Reading an antibody interface on a YceI family protein

The surface this antibody Fv covers is a patch of beta strands and neighbouring loops on a YceI family protein from Actinomycetes, where valines lie among charged and polar side chains. The structures are models, and every effect on binding is judged by computation rather than measured.

Target: MSTLDSVTLPVPTQGVYRIDPERSVVRVSTRAMFGLLPVRGTVRVGGGVLRVVTPTENSSVEAVIRADTFDTANQERDEHVRSADFLNTTAYPEFVFTGDRWSIARGRPVLHGQLTVRGITGPVDVTLKSLSQRGGELTAQATARVDRYAFGITRSRGLAGRHLRIDIEVVAAT

Starting design: VH: QVKLVESGGGVVQPGRSLRLSCEASGFTFPIFGIHWVRQAPGKGLEWVAVIRTSGSNKYYADSVKGRFTISRDNSKNTVFMQMDSLRAEDTAVYYCHRGFELELADLGYWGQGTLVTVSS VL: DIQMTQSPSTLSASVGDRVTITCRASQSIFDELAWYQQKAGKAPKLLIYKGSDLESGVPSRFSGSGSETDFTLTISSLQPDDVATYYCQQGYSPEDTFGQGTKVEIK

This is the structural model for those sequences.
Amino acid sequence: MSTLDSVTLPVPTQGVYRIDPERSVVRVSTRAMFGLLPVRGTVRVGGGVLRVVTPTENSSVEAVIRADTFDTANQERDEHVRSADFLNTTAYPEFVFTGDRWSIARGRPVLHGQLTVRGITGPVDVTLKSLSQRGGELTAQATARVDRYAFGITRSRGLAGRHLRIDIEVVAAT
Amino acid sequence: QVKLVESGGGVVQPGRSLRLSCEASGFTFPIFGIHWVRQAPGKGLEWVAVIRTSGSNKYYADSVKGRFTISRDNSKNTVFMQMDSLRAEDTAVYYCHRGFELELADLGYWGQGTLVTVSS
Amino acid sequence: DIQMTQSPSTLSASVGDRVTITCRASQSIFDELAWYQQKAGKAPKLLIYKGSDLESGVPSRFSGSGSETDFTLTISSLQPDDVATYYCQQGYSPEDTFGQGTKVEIK
């Protein structure tokens, strides 16, 4: 019996679940203007896999996020975010994440992984909020916080907050 | 180009120790699990150990469990295997191997191997 | 550990023959299977991943099929350059175990 089985979330069936880019959403939130204005955006998932094994804590997640799809509904801000001063999406069109270690924090599963942004790789923890399964399909909601300074994104123009809140909804099918 | 280079092989007496190193380049090393695979002379491939991306999740074949320790230093793009209490049956070419764990990258890269000979 | 059983252990065929090698897993590994070719004195070379996906630069006469527990590597027309030992490897569990190998020879 895996350690993850002791939390209140359902235990997923063993399998290899492919992320559905069309039904998966990554939302990014921060504040601009020294904290006075909320800024919200989305970025699209390019693909990935959820490998659910036994015991469940040996499970892993791999994902590619299309950095060049970053969209805050503000053309000037989005052009700056894509520029060489920020994400440099011409040279680095994708974020890549691999998560392969689990723990429990405050009664919730936490996936520990490595995220690559503009050629810099650093640790990111993903907290699982919900999980449901219907047939060969998993739906999960998760959250993370990303410190943009850890990835060399230290300029404040267009993105005032250092820590970005990430809200994730993933649909994956076997 | 993805490159894996093993080192540290040699001839040692039974009961002694060796430390193997595998230096990686040409890919984003920290996001991959890295394996050691060995091949005794004239025999098939035998999976030996793996270390996952964080360095804390490690798995070993039963034949080496308790004697071998895998570790990694992501800042140096290097994986190590400390081999203690070596036996004659540990004689093999040891390969560093990036498996097909990540759907998103070229899979199945191997080093050229380093020979470990355990004999009196 | 997931056990991988290959058959046959040795296979002898003529140039141009269709060659089939099988690999059986002791439990479902879904599509997480790779096939390798190893020539004497060399490191293994990836041929097929995810059960059926052909690696870049591998001749199209190689193909893979199967899922779950039963997998097949096929060489549609055996060539002299295909003399080698072939291995399957599962990647579903962290212990990425191998089959015993199949040595392919020309008659």

Numbering is sequential along each chain. Binder residues carry VH or VL, and all others belong to the target. Each round makes its substitutions in the template, the best design so far.

True or false: the variant with VH Y59S and VL Y92N is predicted to bind less tightly than the template.

Prediction: True, far less tightly. In the template, VH Tyr59 packs and hydrogen-bonds with Asn58, while VL Tyr92 lies against Val16, Arg51, Val52 and Val53 and hydrogen-bonds to the Val52 backbone. The variant has no reliable pose. Losing aromatic surface is a plausible cause, but neither substitution can be singled out.

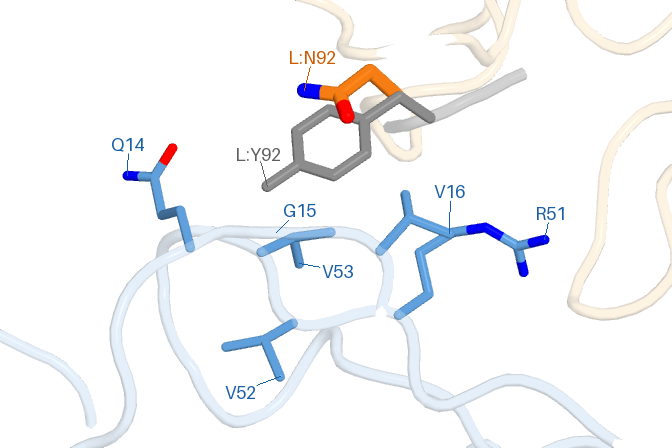
VL Y92N is overlaid on the template pose near Val16, Arg51, Val52 and Val53, with the old side chain gray, the new one orange and target residues blue. Each close-up shows one of several predicted models, with close polar atoms joined by dashes; the description keeps to bonds found in a majority of the models.

Consider VL Y92W alone. Does it raise, lower or preserve predicted binding?

Prediction: It lowers it sharply, and the model finds no convincing complex. Tryptophan is aromatic but larger, and lacks tyrosine's hydroxyl. This CDR-L3 position may need tyrosine's particular shape and its hydrogen bond to Val52.

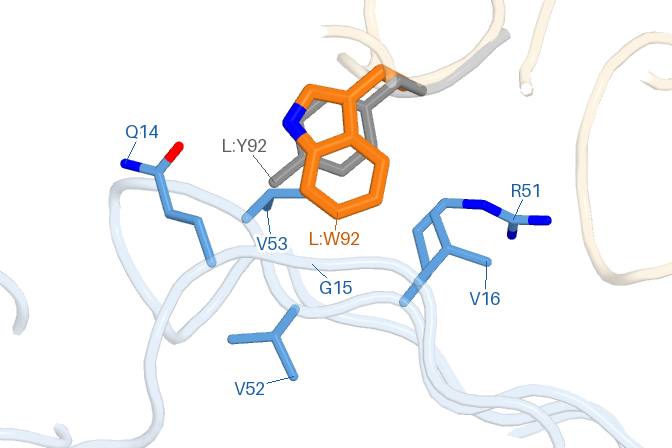
VL Y92W is overlaid on the template pose beside Val16, Arg51, Val52 and Val53.

How does the variant with VH L104T and VL D31P fare against the template?

Prediction: It fares far worse, with its placement uncertain. VH Leu104 only grazes Val64, whereas VL Asp31 forms a salt bridge with Arg18. Proline removes that charge and may distort CDR-L1, though the threonine could also contribute.

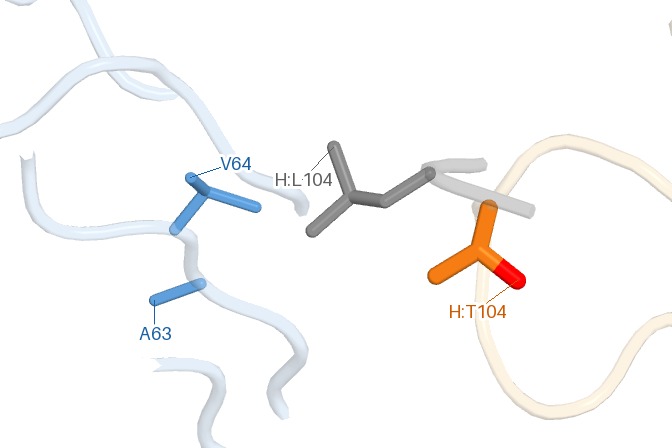
VH L104T is overlaid on the template pose near Ala63 and Val64.

Is VL F30I bad news for predicted binding?

Prediction: Yes, very bad news. VL Phe30 rests across Gln14, Gly15 and Val16, and no dependable pose emerges with isoleucine. A flat ring probably covers the exposed backbone around a glycine better than a branched side chain does.

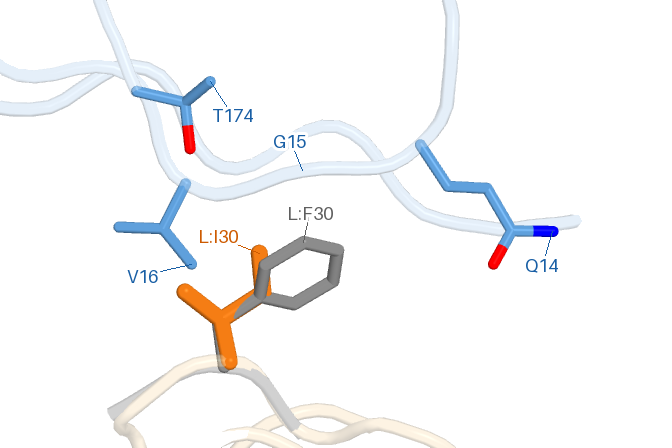
VL F30I is overlaid on the template pose beside Gln14, Gly15 and Val16.

True or false: VH N57E is expected to loosen the binder's hold.

Prediction: True, by a wide margin, leaving no trustworthy pose. VH Asn57 hydrogen-bonds to the Asp100 backbone and packs against Arg101. Glutamate might seem a good partner for that arginine, but it cannot donate a hydrogen bond as the amide can, and Asp100 may repel it.

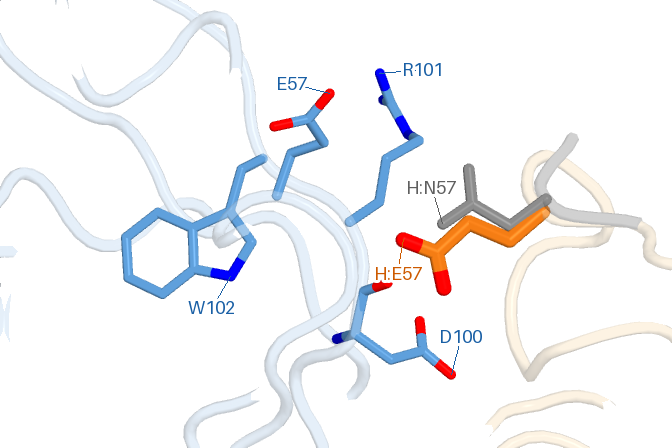
VH N57E is overlaid on the template pose near Glu57, Asp100, Arg101 and Trp102.

Consider VH S54W. Does modelled binding rise, fall or hold?

Prediction: It falls steeply. VH Ser54 only brushes Asp100 and Arg101, yet the tryptophan variant cannot be placed with confidence. There may be too little room here for a large ring.

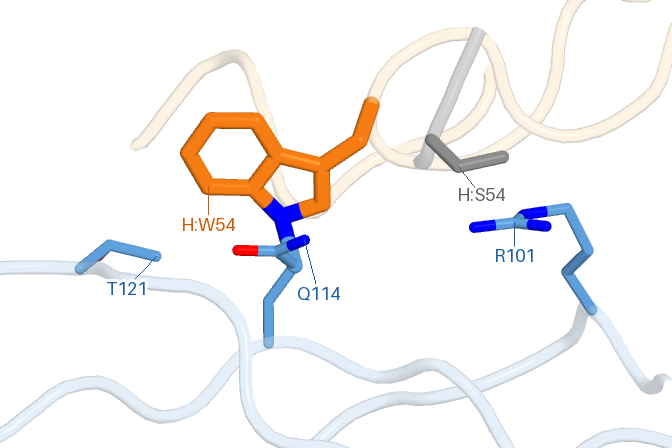
VH S54W is shown with Arg101, Gln114 and Thr121.

How does VL P94S compare with the template?

Prediction: It fares much worse, with no settled pose. VL Pro94 makes only glancing contact with Asn58, which hardly explains the loss. Its rigid ring may shape CDR-L3 and so position VL Tyr92.

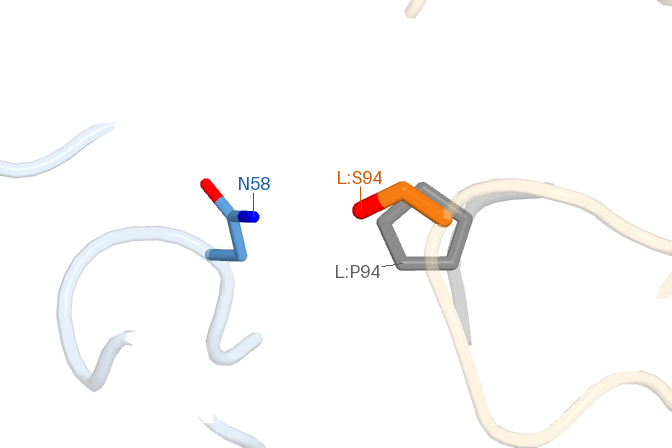
VL P94S is overlaid on the template pose next to Asn58.

Would VH S54F be bad news for the modelled interface?

Prediction: Yes, it is a large setback, and the pose is again unreliable. Phenylalanine, like tryptophan, replaces a small polar residue beside Asp100 and Arg101. Together the results suggest that this spot in CDR-H2 resists aromatic bulk.

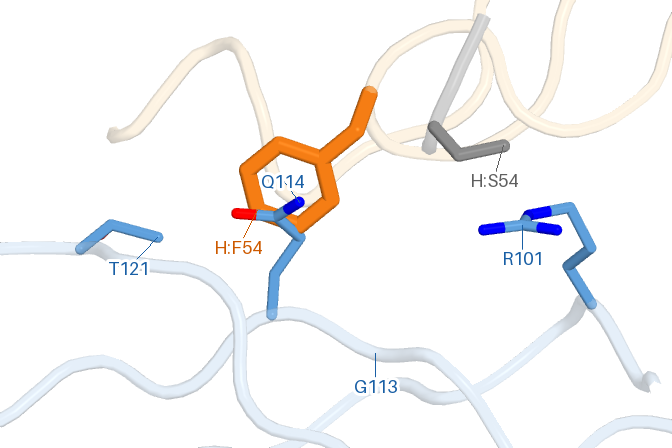
VH S54F is overlaid on the template pose near Arg101, Gly113, Gln114 and Thr121.

True or false: VH P30L weakens computed binding.

Prediction: True, and greatly. VH Pro30 sits against Thr121, while leucine yields no credible arrangement. Proline may supply a compact contact and also steady CDR-H1, where VH Ile31 packs against Val96 and makes a backbone hydrogen bond to Thr98.

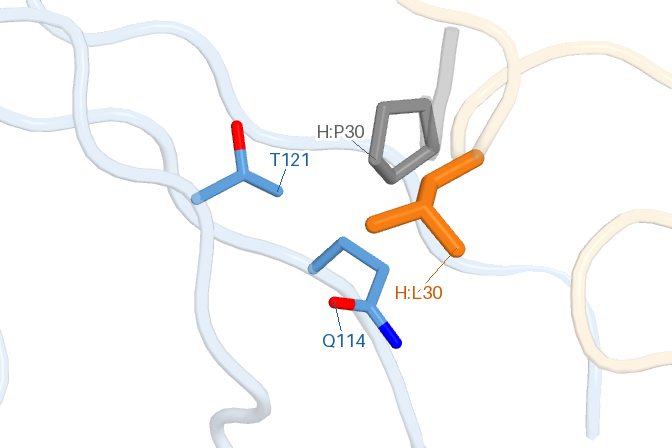
VH P30L is shown with Gln114 and Thr121.

Consider VH R52Y together with VH E101H. Do they raise, lower or preserve predicted binding?

Prediction: They lower it severely, and the binder's position becomes uncertain. VH Arg52 hydrogen-bonds to the backbones of Asn58 and Asp100 and packs against the latter, while VH Glu101 just skims Arg51 and Glu62. Tyrosine is unlikely to reproduce the arginine's bonding, but the two effects cannot be separated.

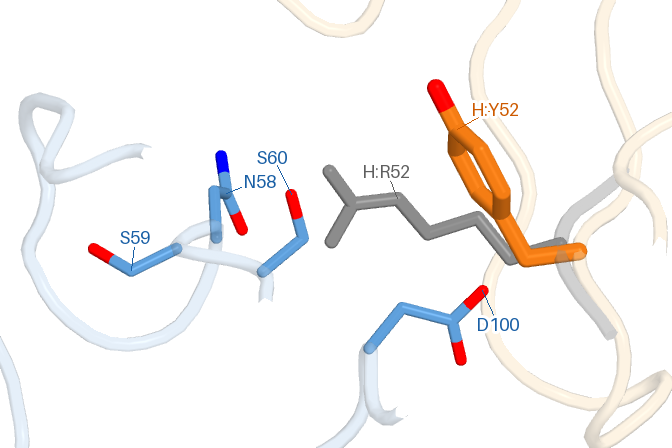
VH R52Y is overlaid on the template pose near Asn58, Ser59, Ser60 and Asp100.

How does VH L104R fare relative to the template?

Prediction: It fares better and becomes the template. The leucine's light touch on Val64 gives way to an arginine with no persistent target contact, so contacts do not explain the gain. Perhaps the positive charge helps organize CDR-H3, which carries several acidic residues.

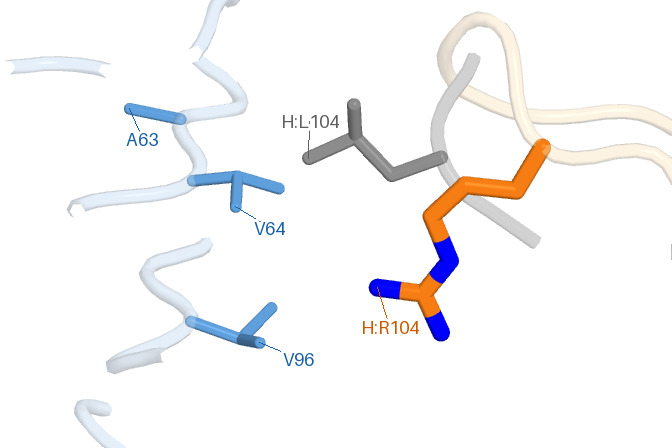
VH L104R is shown with Ala63, Val64 and Val96.

Is VH E101M bad news for expected binding?

Prediction: No, it is good news, and methionine joins VH Arg104 in the template. In the model from the previous round, VH Glu101 lies close to Glu62, negative beside negative. Methionine packs against that same residue, probably trading repulsion for a neutral, flexible contact.

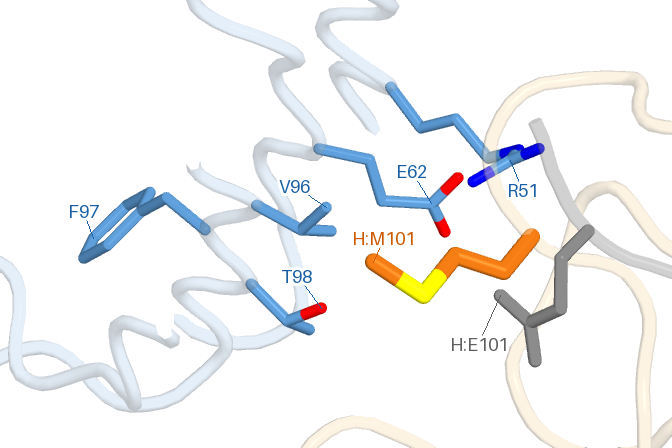
VH E101M is shown with Arg51, Glu62, Val96, Phe97 and Thr98.

True or false: VL E32Q with VL D96H is predicted to bind less tightly than the template.

Prediction: False; it binds more tightly, and both substitutions carry forward. VL Glu32 packs against Val16 and Arg51 and forms a salt bridge with Arg51. Glutamine keeps the Val16 contact and hydrogen-bonds to Arg51 instead. VL position 96 has no lasting target contact as aspartate or histidine. Removing negative charge may help, but neither substitution can claim the credit alone.

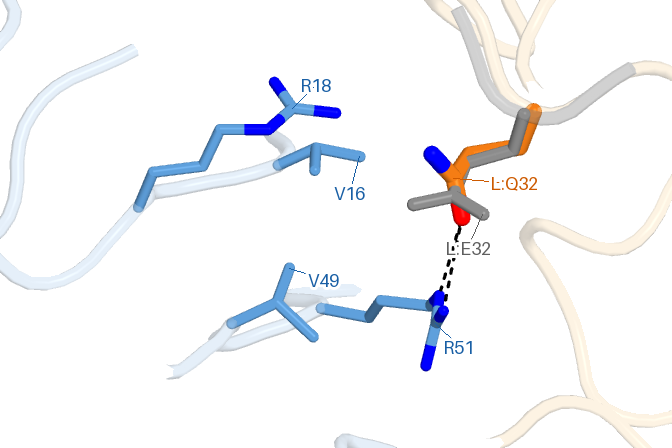
VL E32Q is shown with Val16, Arg18, Val49 and Arg51.

Consider VH T53F. Does it strengthen, weaken or preserve modelled binding?

Prediction: It weakens it, so threonine stays. VH Thr53 packs against Thr98 and Asp100 and hydrogen-bonds to Asp100 through both backbone and side chain. Phenylalanine keeps the backbone bond and extends the packing to Glu62 and Gly99, but has no hydroxyl. VH Ser54 gains hydrogen bonds to Asp100, and VH Met101 reaches Thr98. However, VH Arg52 loses its bond to the Asp100 backbone, VH Asn57 leaves Arg101, and VH Ile31 leaves Gln114. The ring seems to win contacts at its neighbours' expense.

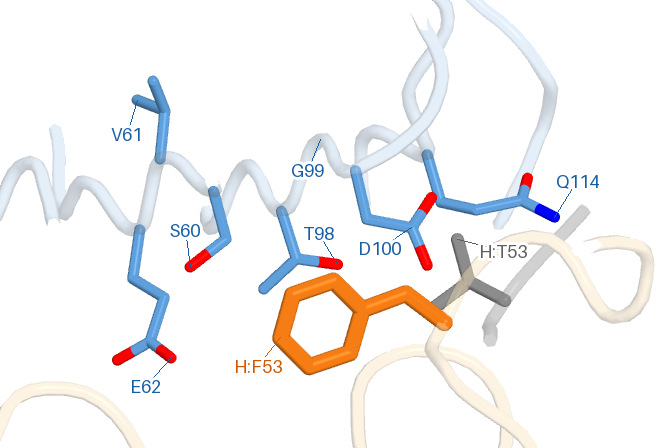
VH T53F is shown with Glu62, Thr98, Gly99, Asp100 and Gln114.

The best design overall carries VH L104R, VH E101M, VL E32Q and VL D96H. It is predicted to bind far better than the start, with a confidently modelled interface.

Final design: VH: QVKLVESGGGVVQPGRSLRLSCEASGFTFPIFGIHWVRQAPGKGLEWVAVIRTSGSNKYYADSVKGRFTISRDNSKNTVFMQMDSLRAEDTAVYYCHRGFMLERADLGYWGQGTLVTVSS VL: DIQMTQSPSTLSASVGDRVTITCRASQSIFDQLAWYQQKAGKAPKLLIYKGSDLESGVPSRFSGSGSETDFTLTISSLQPDDVATYYCQQGYSPEHTFGQGTKVEIK

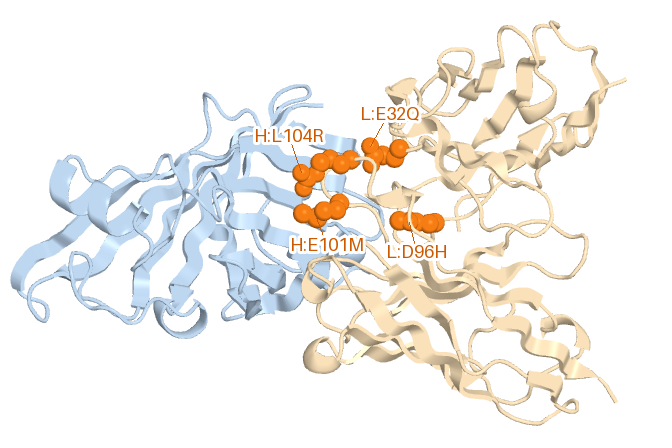
The final complex shows the target in pale blue and the binder in pale orange, with side chains that differ from the start as orange spheres.

The predictions favor aromatic cover for the target's valine-rich region: VL Phe30 over Gln14 to Val16, and VL Tyr92 against Val16, Val52 and Val53. Around Asn58 and Asp100 they favor the hydrogen-bonding side chains of VH Arg52, Thr53, Asn57 and Tyr59, though only Thr53 and Asn57 are tested singly.

In the final model, Arg18 pairs with acidic VL Asp31 and VH Glu103, while Arg51 accepts neutral VL Gln32. Glu62 suits uncharged packing from VH Met101 and Leu102, and arginine is preferred at VH 104 despite making no steady contact.

The predictions also favor keeping the prolines at VH 30 and VL 94. They argue against aromatic bulk at VH 53 or 54, glutamate at VH 57 or 101, and even seemingly conservative replacements for VL Phe30 and Tyr92.